A nanobody interface on an alphaproteobacterial DNA-binding protein

The surface this nanobody covers is a patchwork of loop, short helix and strand on a DNA-binding protein from Alphaproteobacteria, with acidic side chains set among small nonpolar ones. Structures and effects on binding alike come from a predictive model's assessment of the interface, and none is measured.

The target sequence, possibly one domain of the protein, is: MSDAPSTIAPEFAGFFAALQERALAFPCCDTCARFHWYPMKACPHCRSSVISWRRIAGTGSLYSWTTVRHAFDPAWRDRLPYIVALVEFPDAPGVRLIANVAADPESLAIGMAVTPCFDDGVAIGKSGVTFVPAGNA

The starting nanobody is: QVQLVESGGGLVQPGGSLRLSCVASGFTDSVYSMNWFRQAPGKEREFVAGVHNEYDALYYADSVKGRFTVSRDDAKNTVYLQMNSLKPEDTGVYYCKRYDDELARYLWGQGTQVTVSS

In silico complex, binder last:
Amino acid sequence: MSDAPSTIAPEFAGFFAALQERALAFPCCDTCARFHWYPMKACPHCRSSVISWRRIAGTGSLYSWTTVRHAFDPAWRDRLPYIVALVEFPDAPGVRLIANVAADPESLAIGMAVTPCFDDGVAIGKSGVTFVPAGNA
Amino acid sequence: QVQLVESGGGLVQPGGSLRLSCVASGFTDSVYSMNWFRQAPGKEREFVAGVHNEYDALYYADSVKGRFTVSRDDAKNTVYLQMNSLKPEDTGVYYCKRYDDELARYLWGQGTQVTVSS
Repeated sequence: MSDAPSTIAPEFAGFFAALQERALAFPCCDTCARFHWYPMKACPHCRSSVISWRRIAGTGSLYSWTTVRHAFDPAWRDRLPYIVALVEFPDAPGVRLIANVAADPESLAIGMAVTPCFDDGVAIGKSGVTFVPAGNA
Repeated sequence: QVQLVESGGGLVQPGGSLRLSCVASGFTDSVYSMNWFRQAPGKEREFVAGVHNEYDALYYADSVKGRFTVSRDDAKNTVYLQMNSLKPEDTGVYYCKRYDDELARYLWGQGTQVTVSS
């Protein structure tokens, strides 16, 4: 019995494995303790090859975004307009993740807190995580 | 035809409560964000609170967190804004806002007046 190779890039396996557990993880150099994105075989800061996937608290900060008002994929037609954002993480300095934000564009502000929602199904053209503005209890 | 209708506004003393309703009709999309905005005289319209139904996400402007709560009743096509501990600064016309996929634009209701005064 033979299996076809996965189409997921092997360097991203740690990110997607954490998503299956509904968590965010990013590569962190064990030598210099600095995070980086995207995943690399050697630390871009100190060139060490000793890199671990570290889970972080999921709260992010909204760095920048754009509103998409046109969908080429029919599966996105009912979700317009949607937001594509860069999200930073206080617990993983230097990481900026591209992800969707599910909110009204006029509710967004630079630096606002956002929290991850992990998709249960097939992610449509994205990382499998969508952010929402942080709610208060 | 698509329509948003707000109701529930009124005159209330500081510290009081009001519950606003936004009834949506004619929308066919299954994924939506429905949001409350308010406008005081001479000021720009500002975001108050909202809901995105796909993630059951509820979110609030800092000025209303802990005092206002958004909820929804999909069987009635209604989103509510429960406003507690009202302050004079909350005075304004409250609007609900929703994107209509068929018209490819945001729709606004006509608004409901909220006045918080002694």

Numbering runs sequentially along each chain and follows no antibody scheme. At the outset, the binder's Asn35, Phe37 and Lys97 gather around target Asp104. Its CDR2 lies across target Ala102, Ala103 and the strand residues Cys117, Thr130, Val132 and Pro133, while CDR3 reaches the target loop bearing Leu80 and Pro81. All mutations are in the binder, and each mutant is built from and compared with the incumbent, the best design so far.

The mutant carrying Asp101Asn and Arg105Glu, both in CDR3, is superior by the score and becomes the incumbent. Asp101 only grazes target Asp78, whereas Asn101 hydrogen-bonds to its backbone. Removing a negative charge beside an acidic residue plausibly helps, but the second mutation may contribute too, although binder position 105 makes no steady contact in either form.

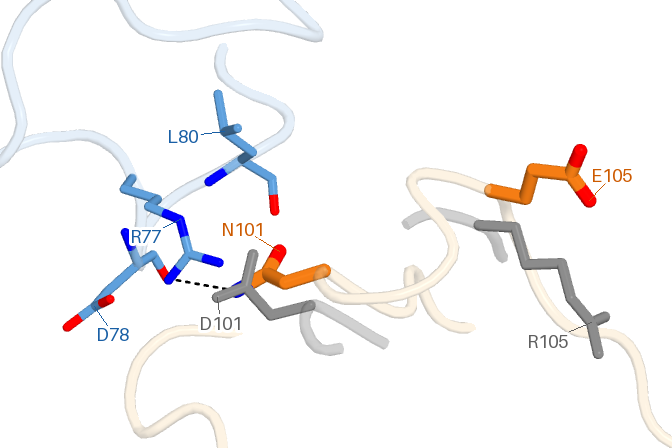
Asp101Asn and Arg105Glu are shown with target Arg77, Asp78 and Leu80, old side chains in gray, new ones in orange and target residues in blue. Each close-up shows one of several predicted models, with close polar atoms joined by dashes; a bond that most other predictions lack is treated as absent in the text.

Tyr59Asn with Asn101Glu underperforms badly in silico, and the model cannot place the binder reliably. In the incumbent, Tyr59 of CDR2 rests against target Ala103, Asp104, Ser107 and Pro133 and hydrogen-bonds to the Asp104 backbone. Asparagine is probably too short to span that patch, while glutamate returns a negative charge to the neighbourhood of target Asp78.

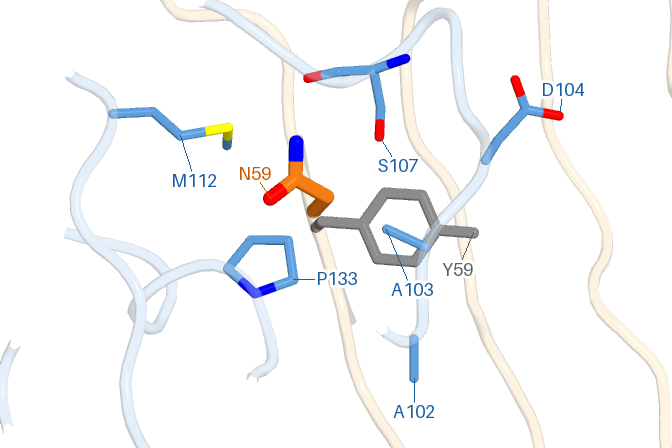
Tyr59Asn is laid onto the incumbent's pose, near target Ala103, Asp104, Ser107 and Pro133.

Tyr59Phe with Tyr99Lys is predicted to be strongly deleterious, again with no dependable binding mode. Phenylalanine keeps the ring but lacks the hydroxyl that presumably bonds to the target backbone. In CDR3, lysine replaces a ring lying on target Leu80 and Pro81 with a flexible, charged chain. Either loss could be responsible.

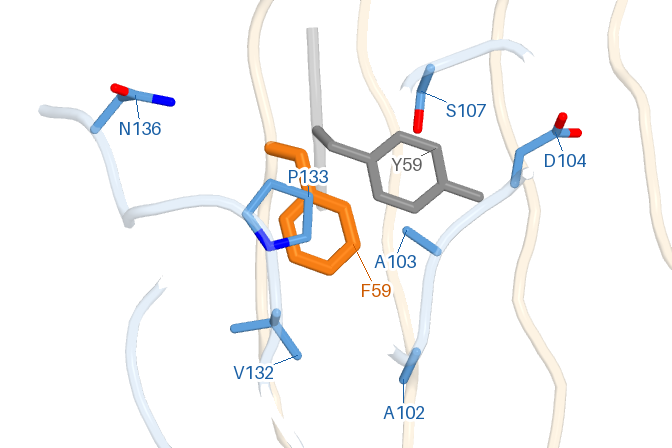
Tyr59Phe is shown with target Ala103, Asp104, Ser107 and Pro133.

Combining Asp29Gly, Ser33Tyr and Asn35Lys in CDR1 with Asn101Phe gives a far inferior mutant by the score, its position on the target unresolved. The original residues at 29 and 33 scarcely reach the target, but Asn35 hydrogen-bonds to target Asp104. Lysine has a suitable charge yet may be too long there, and Phe101 has no side-chain group for hydrogen bonding.

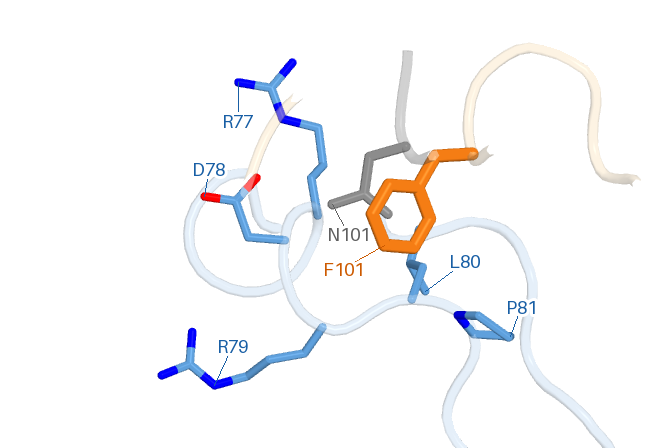
Asn101Phe is shown beside the target loop from Arg77 to Pro81.

Ala57Gly, Tyr99Ser, Asn101Glu and Tyr106Phe together underperform severely in silico and yield no trustworthy complex. Ala57 had touched target Val132, Tyr99 had covered target Leu80 and Pro81, and Tyr106 had shared that proline. Stripping nonpolar surface from positions 57 and 99 is a reasonable explanation, as is the acid at 101.

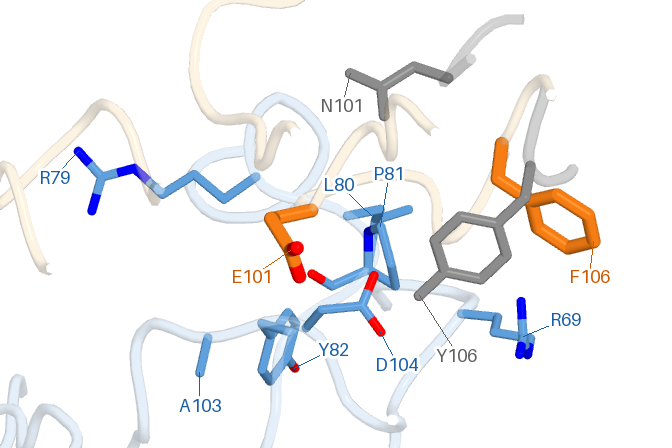
Asn101Glu and Tyr106Phe are laid onto the incumbent's pose, near target Arg79, Leu80, Pro81 and Asp104.

Asn35Ser with Tyr99Trp is predicted to be strongly beneficial, and both mutations are carried forward. Ser35 keeps the hydrogen bond and packing against target Asp104 with a smaller side chain. Trp99 still covers target Leu80 and Pro81 and now reaches Arg69, suggesting that the broader ring suits this loop, though the gain belongs to the pair. It comes despite the loss of the salt bridge from Lys97 to target Glu106, and Asn101 shifts its hydrogen bond to the backbone of target Arg77.

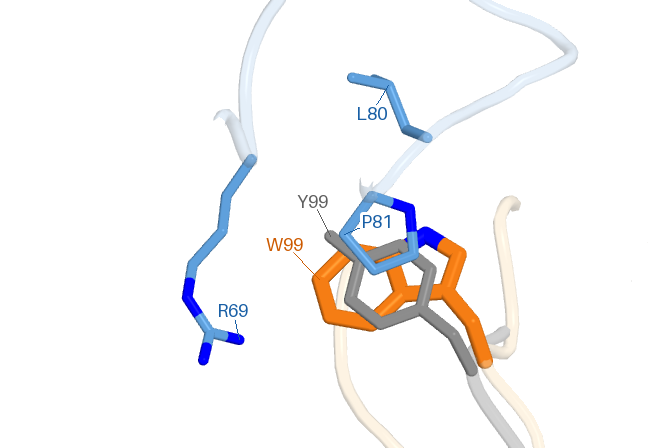
Tyr99Trp is shown with target Arg69, Leu80 and Pro81.

The mutant with Val31Ile, Tyr55Asn, Leu58Thr and Asn101Lys is far inferior by the score. Tyr55 of CDR2 packs against target Cys117 and Thr130 and hydrogen-bonds to Asp119, whereas Asn55 retains only Cys117. Positions 31 and 58 are marginal before and after. Lys101 gains a salt bridge to target Asp78, so an attractive new charge pair does not guarantee a better prediction.

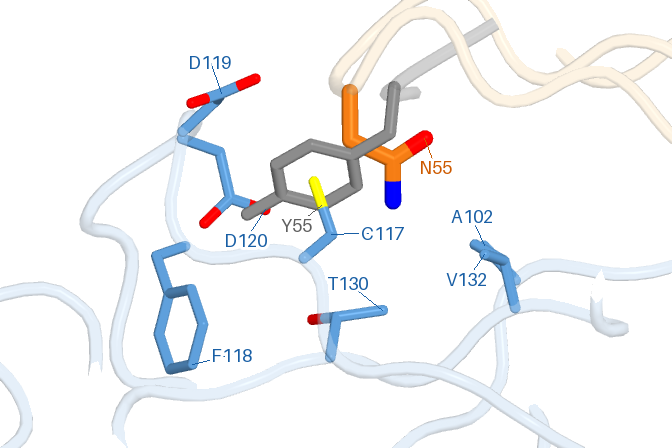
Tyr55Asn is shown with target Cys117, Asp119 and Thr130.

His52Val with Glu102Ser is predicted to be neutral, and the incumbent stays. In CDR2, valine keeps the contact with target Ala102 but gives up Ala103, while Tyr55 picks up target Ala102 and Val132. Binder position 102 has no stable contact either way. The histidine ring thus appears dispensable.

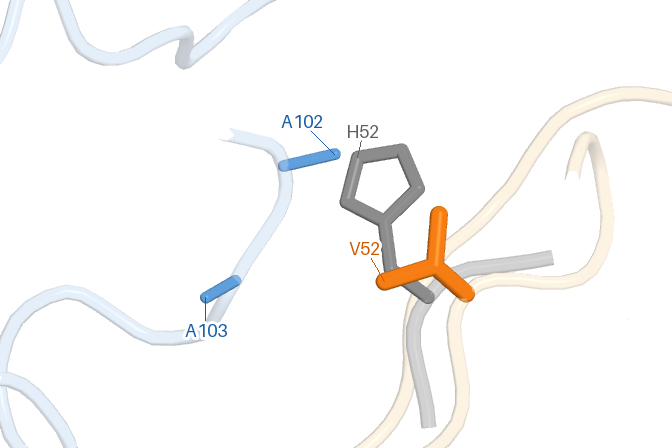
His52Val is shown with target Ala102 and Ala103.

Ser35Tyr, Tyr55Asn, Leu58Gln and Asn101Tyr jointly underperform by a wide margin in silico, leaving the binder's placement uncertain. A bulky ring probably crowds the spot where Ser35 meets target Asp104, and the ring at 55 is removed once more. The shares of the peripheral positions 58 and 101 cannot be separated.

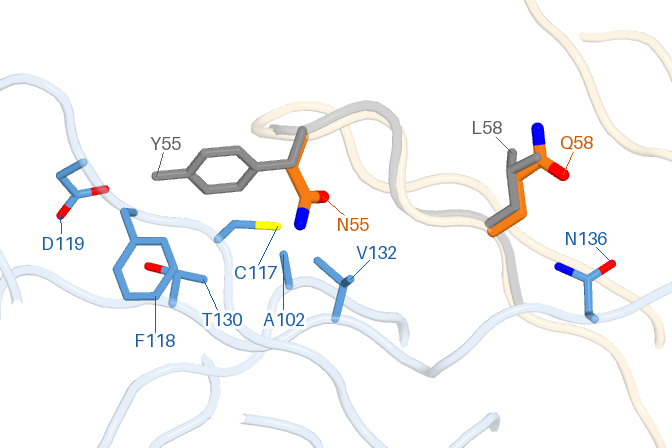
Tyr55Asn and Leu58Gln are laid onto the incumbent's pose, near target Cys117, Asp119, Thr130 and Asn136.

For Tyr59Leu with Trp99Met, the predicted effect is strongly deleterious, and no convincing complex emerges. Both replacements are hydrophobic, but neither offers a flat ring, and leucine cannot reproduce the hydrogen bond to the backbone of target Asp104. Hydrophobicity alone seems insufficient in at least one of these positions.

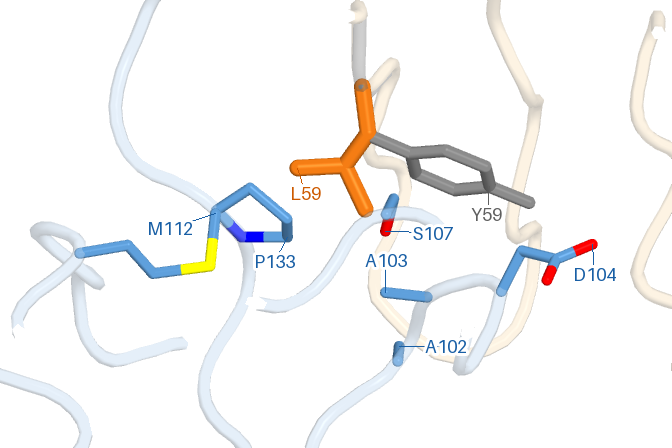
Tyr59Leu is laid onto the incumbent's pose, near target Ala103, Asp104, Ser107 and Pro133.

Ser33Ile, His52Val, Leu58Thr and Ala104Gly together outperform the incumbent in silico, and this mutant takes its place. Ser33 only brushes the target, whereas Ile33 packs against target Ala102 and Ala103, a natural match for a branched hydrocarbon. Val52 stays on target Ala102, and Tyr55 adds a hydrogen bond to target Thr130. Thr58 is marginal and Gly104 makes no steady contact. Since His52Val was neutral in its earlier pairing, Ile33 is the likeliest contributor, though it is not tested alone.

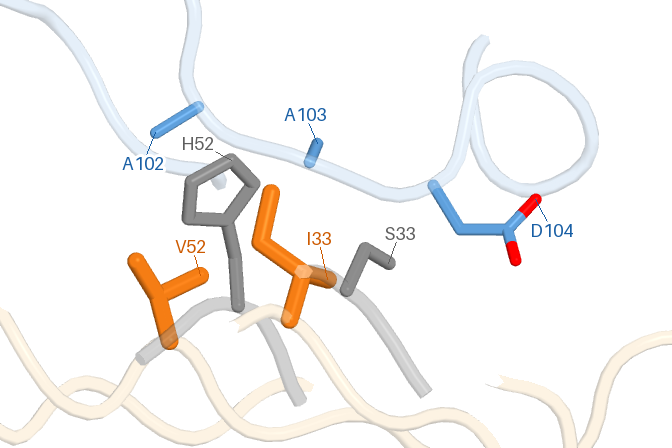
Ser33Ile and His52Val are shown with target Ala102, Ala103 and Asp104.

Tyr55Asn with Asn101Tyr proves far inferior by the score. Asn55 touches only target Val122, abandoning the packing on Ala102, Cys117 and Thr130 and the hydrogen bonds to Asp119 and Thr130. Asn101 is by now only loosely engaged, and Tyr101 both packs on target Asp78 and Leu80 and bonds to their backbone. That apparent gain points to position 55 as the more probable cause of the decline.

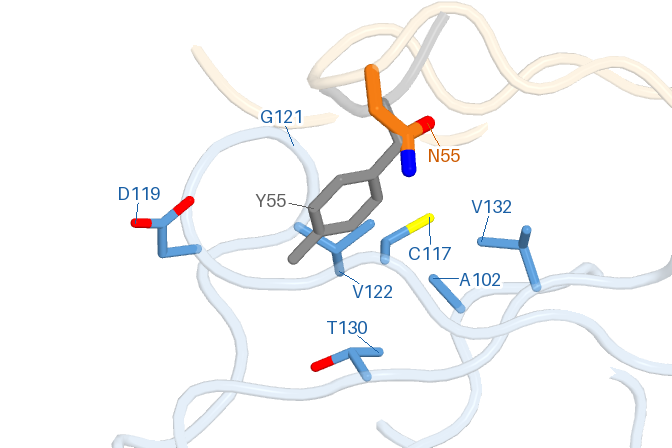
Tyr55Asn is shown with target Ala102, Cys117, Asp119, Val122 and Thr130.

Ile33Pro with Ser35Gly is predicted to be highly deleterious. Both positions lose their hold, on target Ala102 and Ala103 and on Asp104 respectively, and the salt bridge between binder Glu54 and target Arg79 also disappears. Proline and glycine may disturb the local backbone as well. Smallness alone seems inadequate at 35, since glycine has no hydroxyl to offer.

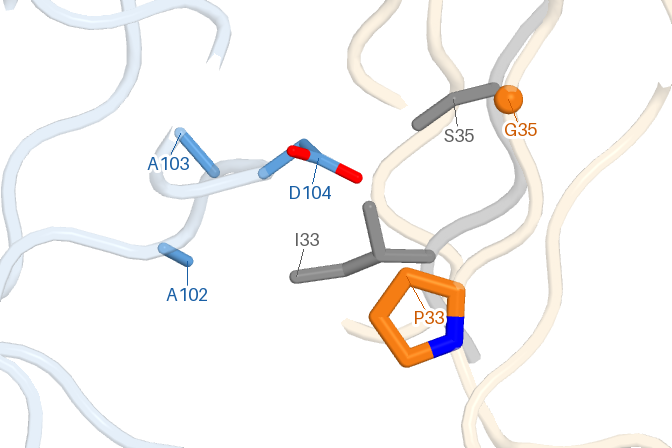
Ile33Pro and Ser35Gly are shown with target Ala102, Ala103 and Asp104.

Tyr55Met with Trp99Ile underperforms in silico. Methionine preserves the tyrosine's packing and adds target Val132, but loses the hydrogen bonds to Asp119 and Thr130. Ile99 keeps only target Pro81, whereas Trp99 in this incumbent also covers Leu80 and hydrogen-bonds to its backbone. Both positions appear to profit from a polar group on a large nonpolar side chain.

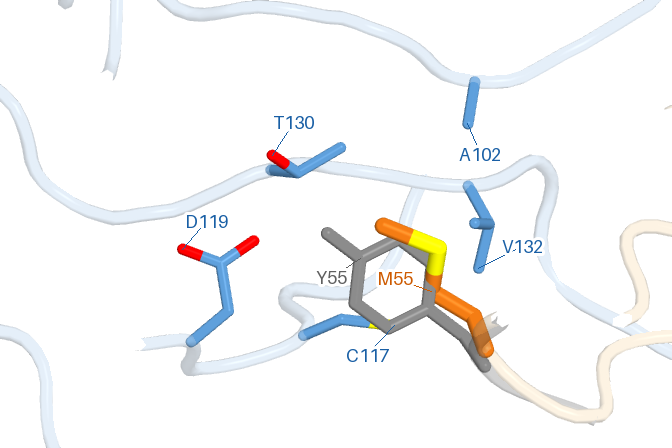
Tyr55Met is shown with target Ala102, Cys117, Asp119, Thr130 and Val132.

Tyr55Ile with Asn101Val is inferior by the score. Ile55 packs on target Cys117 and Val132 but forms no hydrogen bond, and binder Ala57 loses its contact with Val132. Position 101 stays at the fringe, so the missing tyrosine is the more natural explanation.

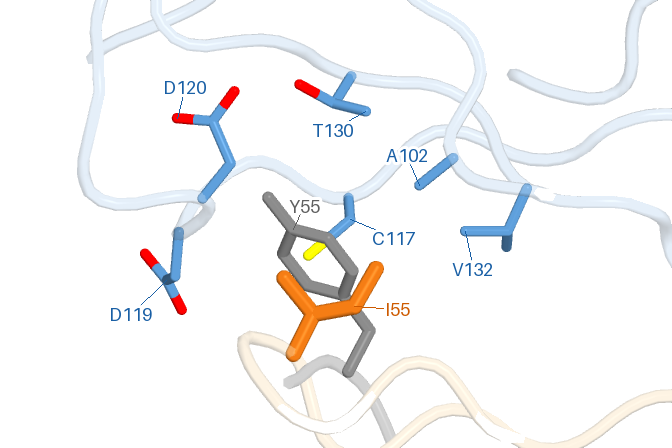
Tyr55Ile is shown with target Cys117, Asp119, Thr130 and Val132.

Ser35Asn, Val52His, Thr58Ile and Asn101Thr, of which the first two restore starting residues, are predicted to be strongly deleterious in combination. Asn35 touches target Asp104 without the serine's hydrogen bond, His52 still meets target Ala102, and positions 58 and 101 remain peripheral. Binder Glu54 loses target Arg79, Tyr55 its bond to target Thr130, and Tyr59 its packing on target Ala103. The larger residues may fit poorly beside Ile33, although the contacts do not establish this.

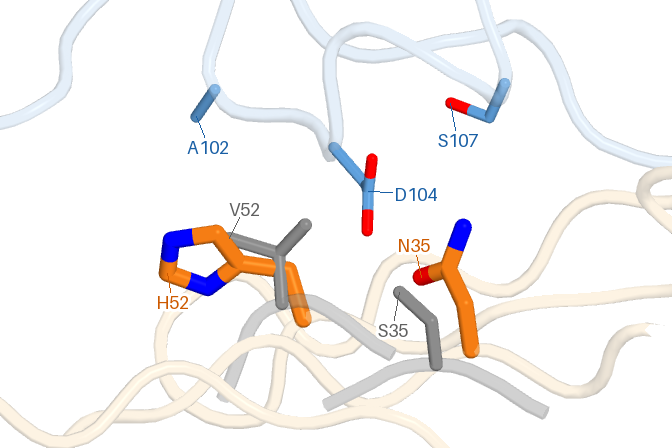
Ser35Asn and Val52His are shown with target Ala102, Asp104 and Ser107.

Ile33Asn with Val52Tyr underperforms markedly in silico. The polar Asn33 no longer holds target Ala102 and Ala103, and Tyr52, for all its bulk, reaches only the Ala102 that valine already covers. This fits a preference for aliphatic packing over the target's alanines.

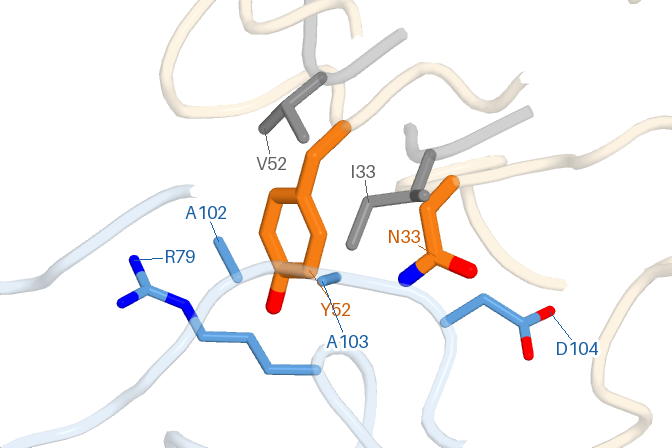
Val52Tyr and Ile33Asn are shown with target Arg79, Ala102, Ala103 and Asp104.

Thr58Ile with Tyr59Val is predicted to be deleterious. Position 58 gives up only a glancing contact with target Gly135. Val59, however, keeps just target Pro133, losing Ala103, Ser107 and the bond to the Asp104 backbone, and binder Ser35 and Lys97 cease to pack on Asp104. The tyrosine may therefore help seat its neighbours.

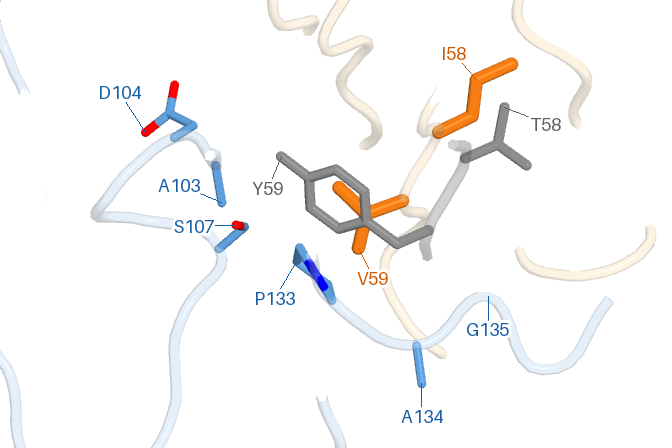
Tyr59Val and Thr58Ile are shown with target Ala103, Asp104, Ser107, Pro133 and Gly135.

The best design overall carries Ser33Ile, Asn35Ser, His52Val, Leu58Thr, Tyr99Trp, Asp101Asn, Ala104Gly and Arg105Glu. It is far superior to the starting nanobody by the score, and its interface is predicted with confidence.

Its sequence is: QVQLVESGGGLVQPGGSLRLSCVASGFTDSVYIMSWFRQAPGKEREFVAGVVNEYDATYYADSVKGRFTVSRDDAKNTVYLQMNSLKPEDTGVYYCKRWDNELGEYLWGQGTQVTVSS

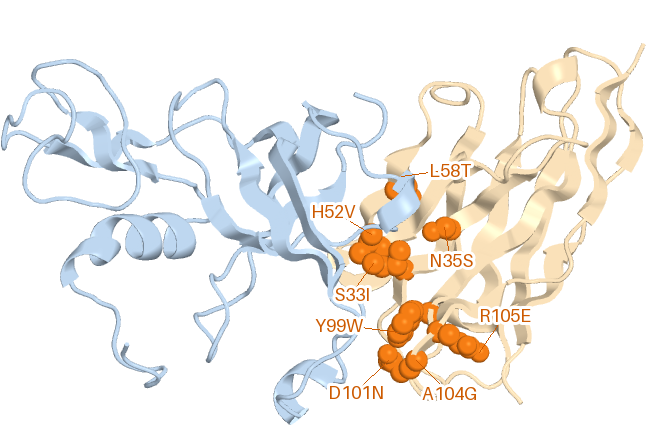
The final complex is shown with the target in pale blue, the binder in pale orange and the side chains that differ from the start as orange spheres.

With the caveat that mutations are only ever tested in combination, the predictions favor a binder that surrounds target Asp104 with a small hydrogen-bonding residue at 35, the ring of Phe37 and the charge of Lys97, the last two also meeting target Glu106. They favor aliphatic side chains at 33 and 52 over the target's Ala102 and Ala103. Around this centre they favor large aromatics able to hydrogen-bond: Tyr55 against target Cys117, Asp119 and Thr130, Tyr59 between target Ser107 and Pro133, and Trp99 on target Leu80 and Pro81. They disfavor replacing those rings with short polar or non-aromatic hydrophobic residues, placing bulk or glycine at 35, putting proline or a polar residue at 33, and bringing an acid to 101, beside target Asp78.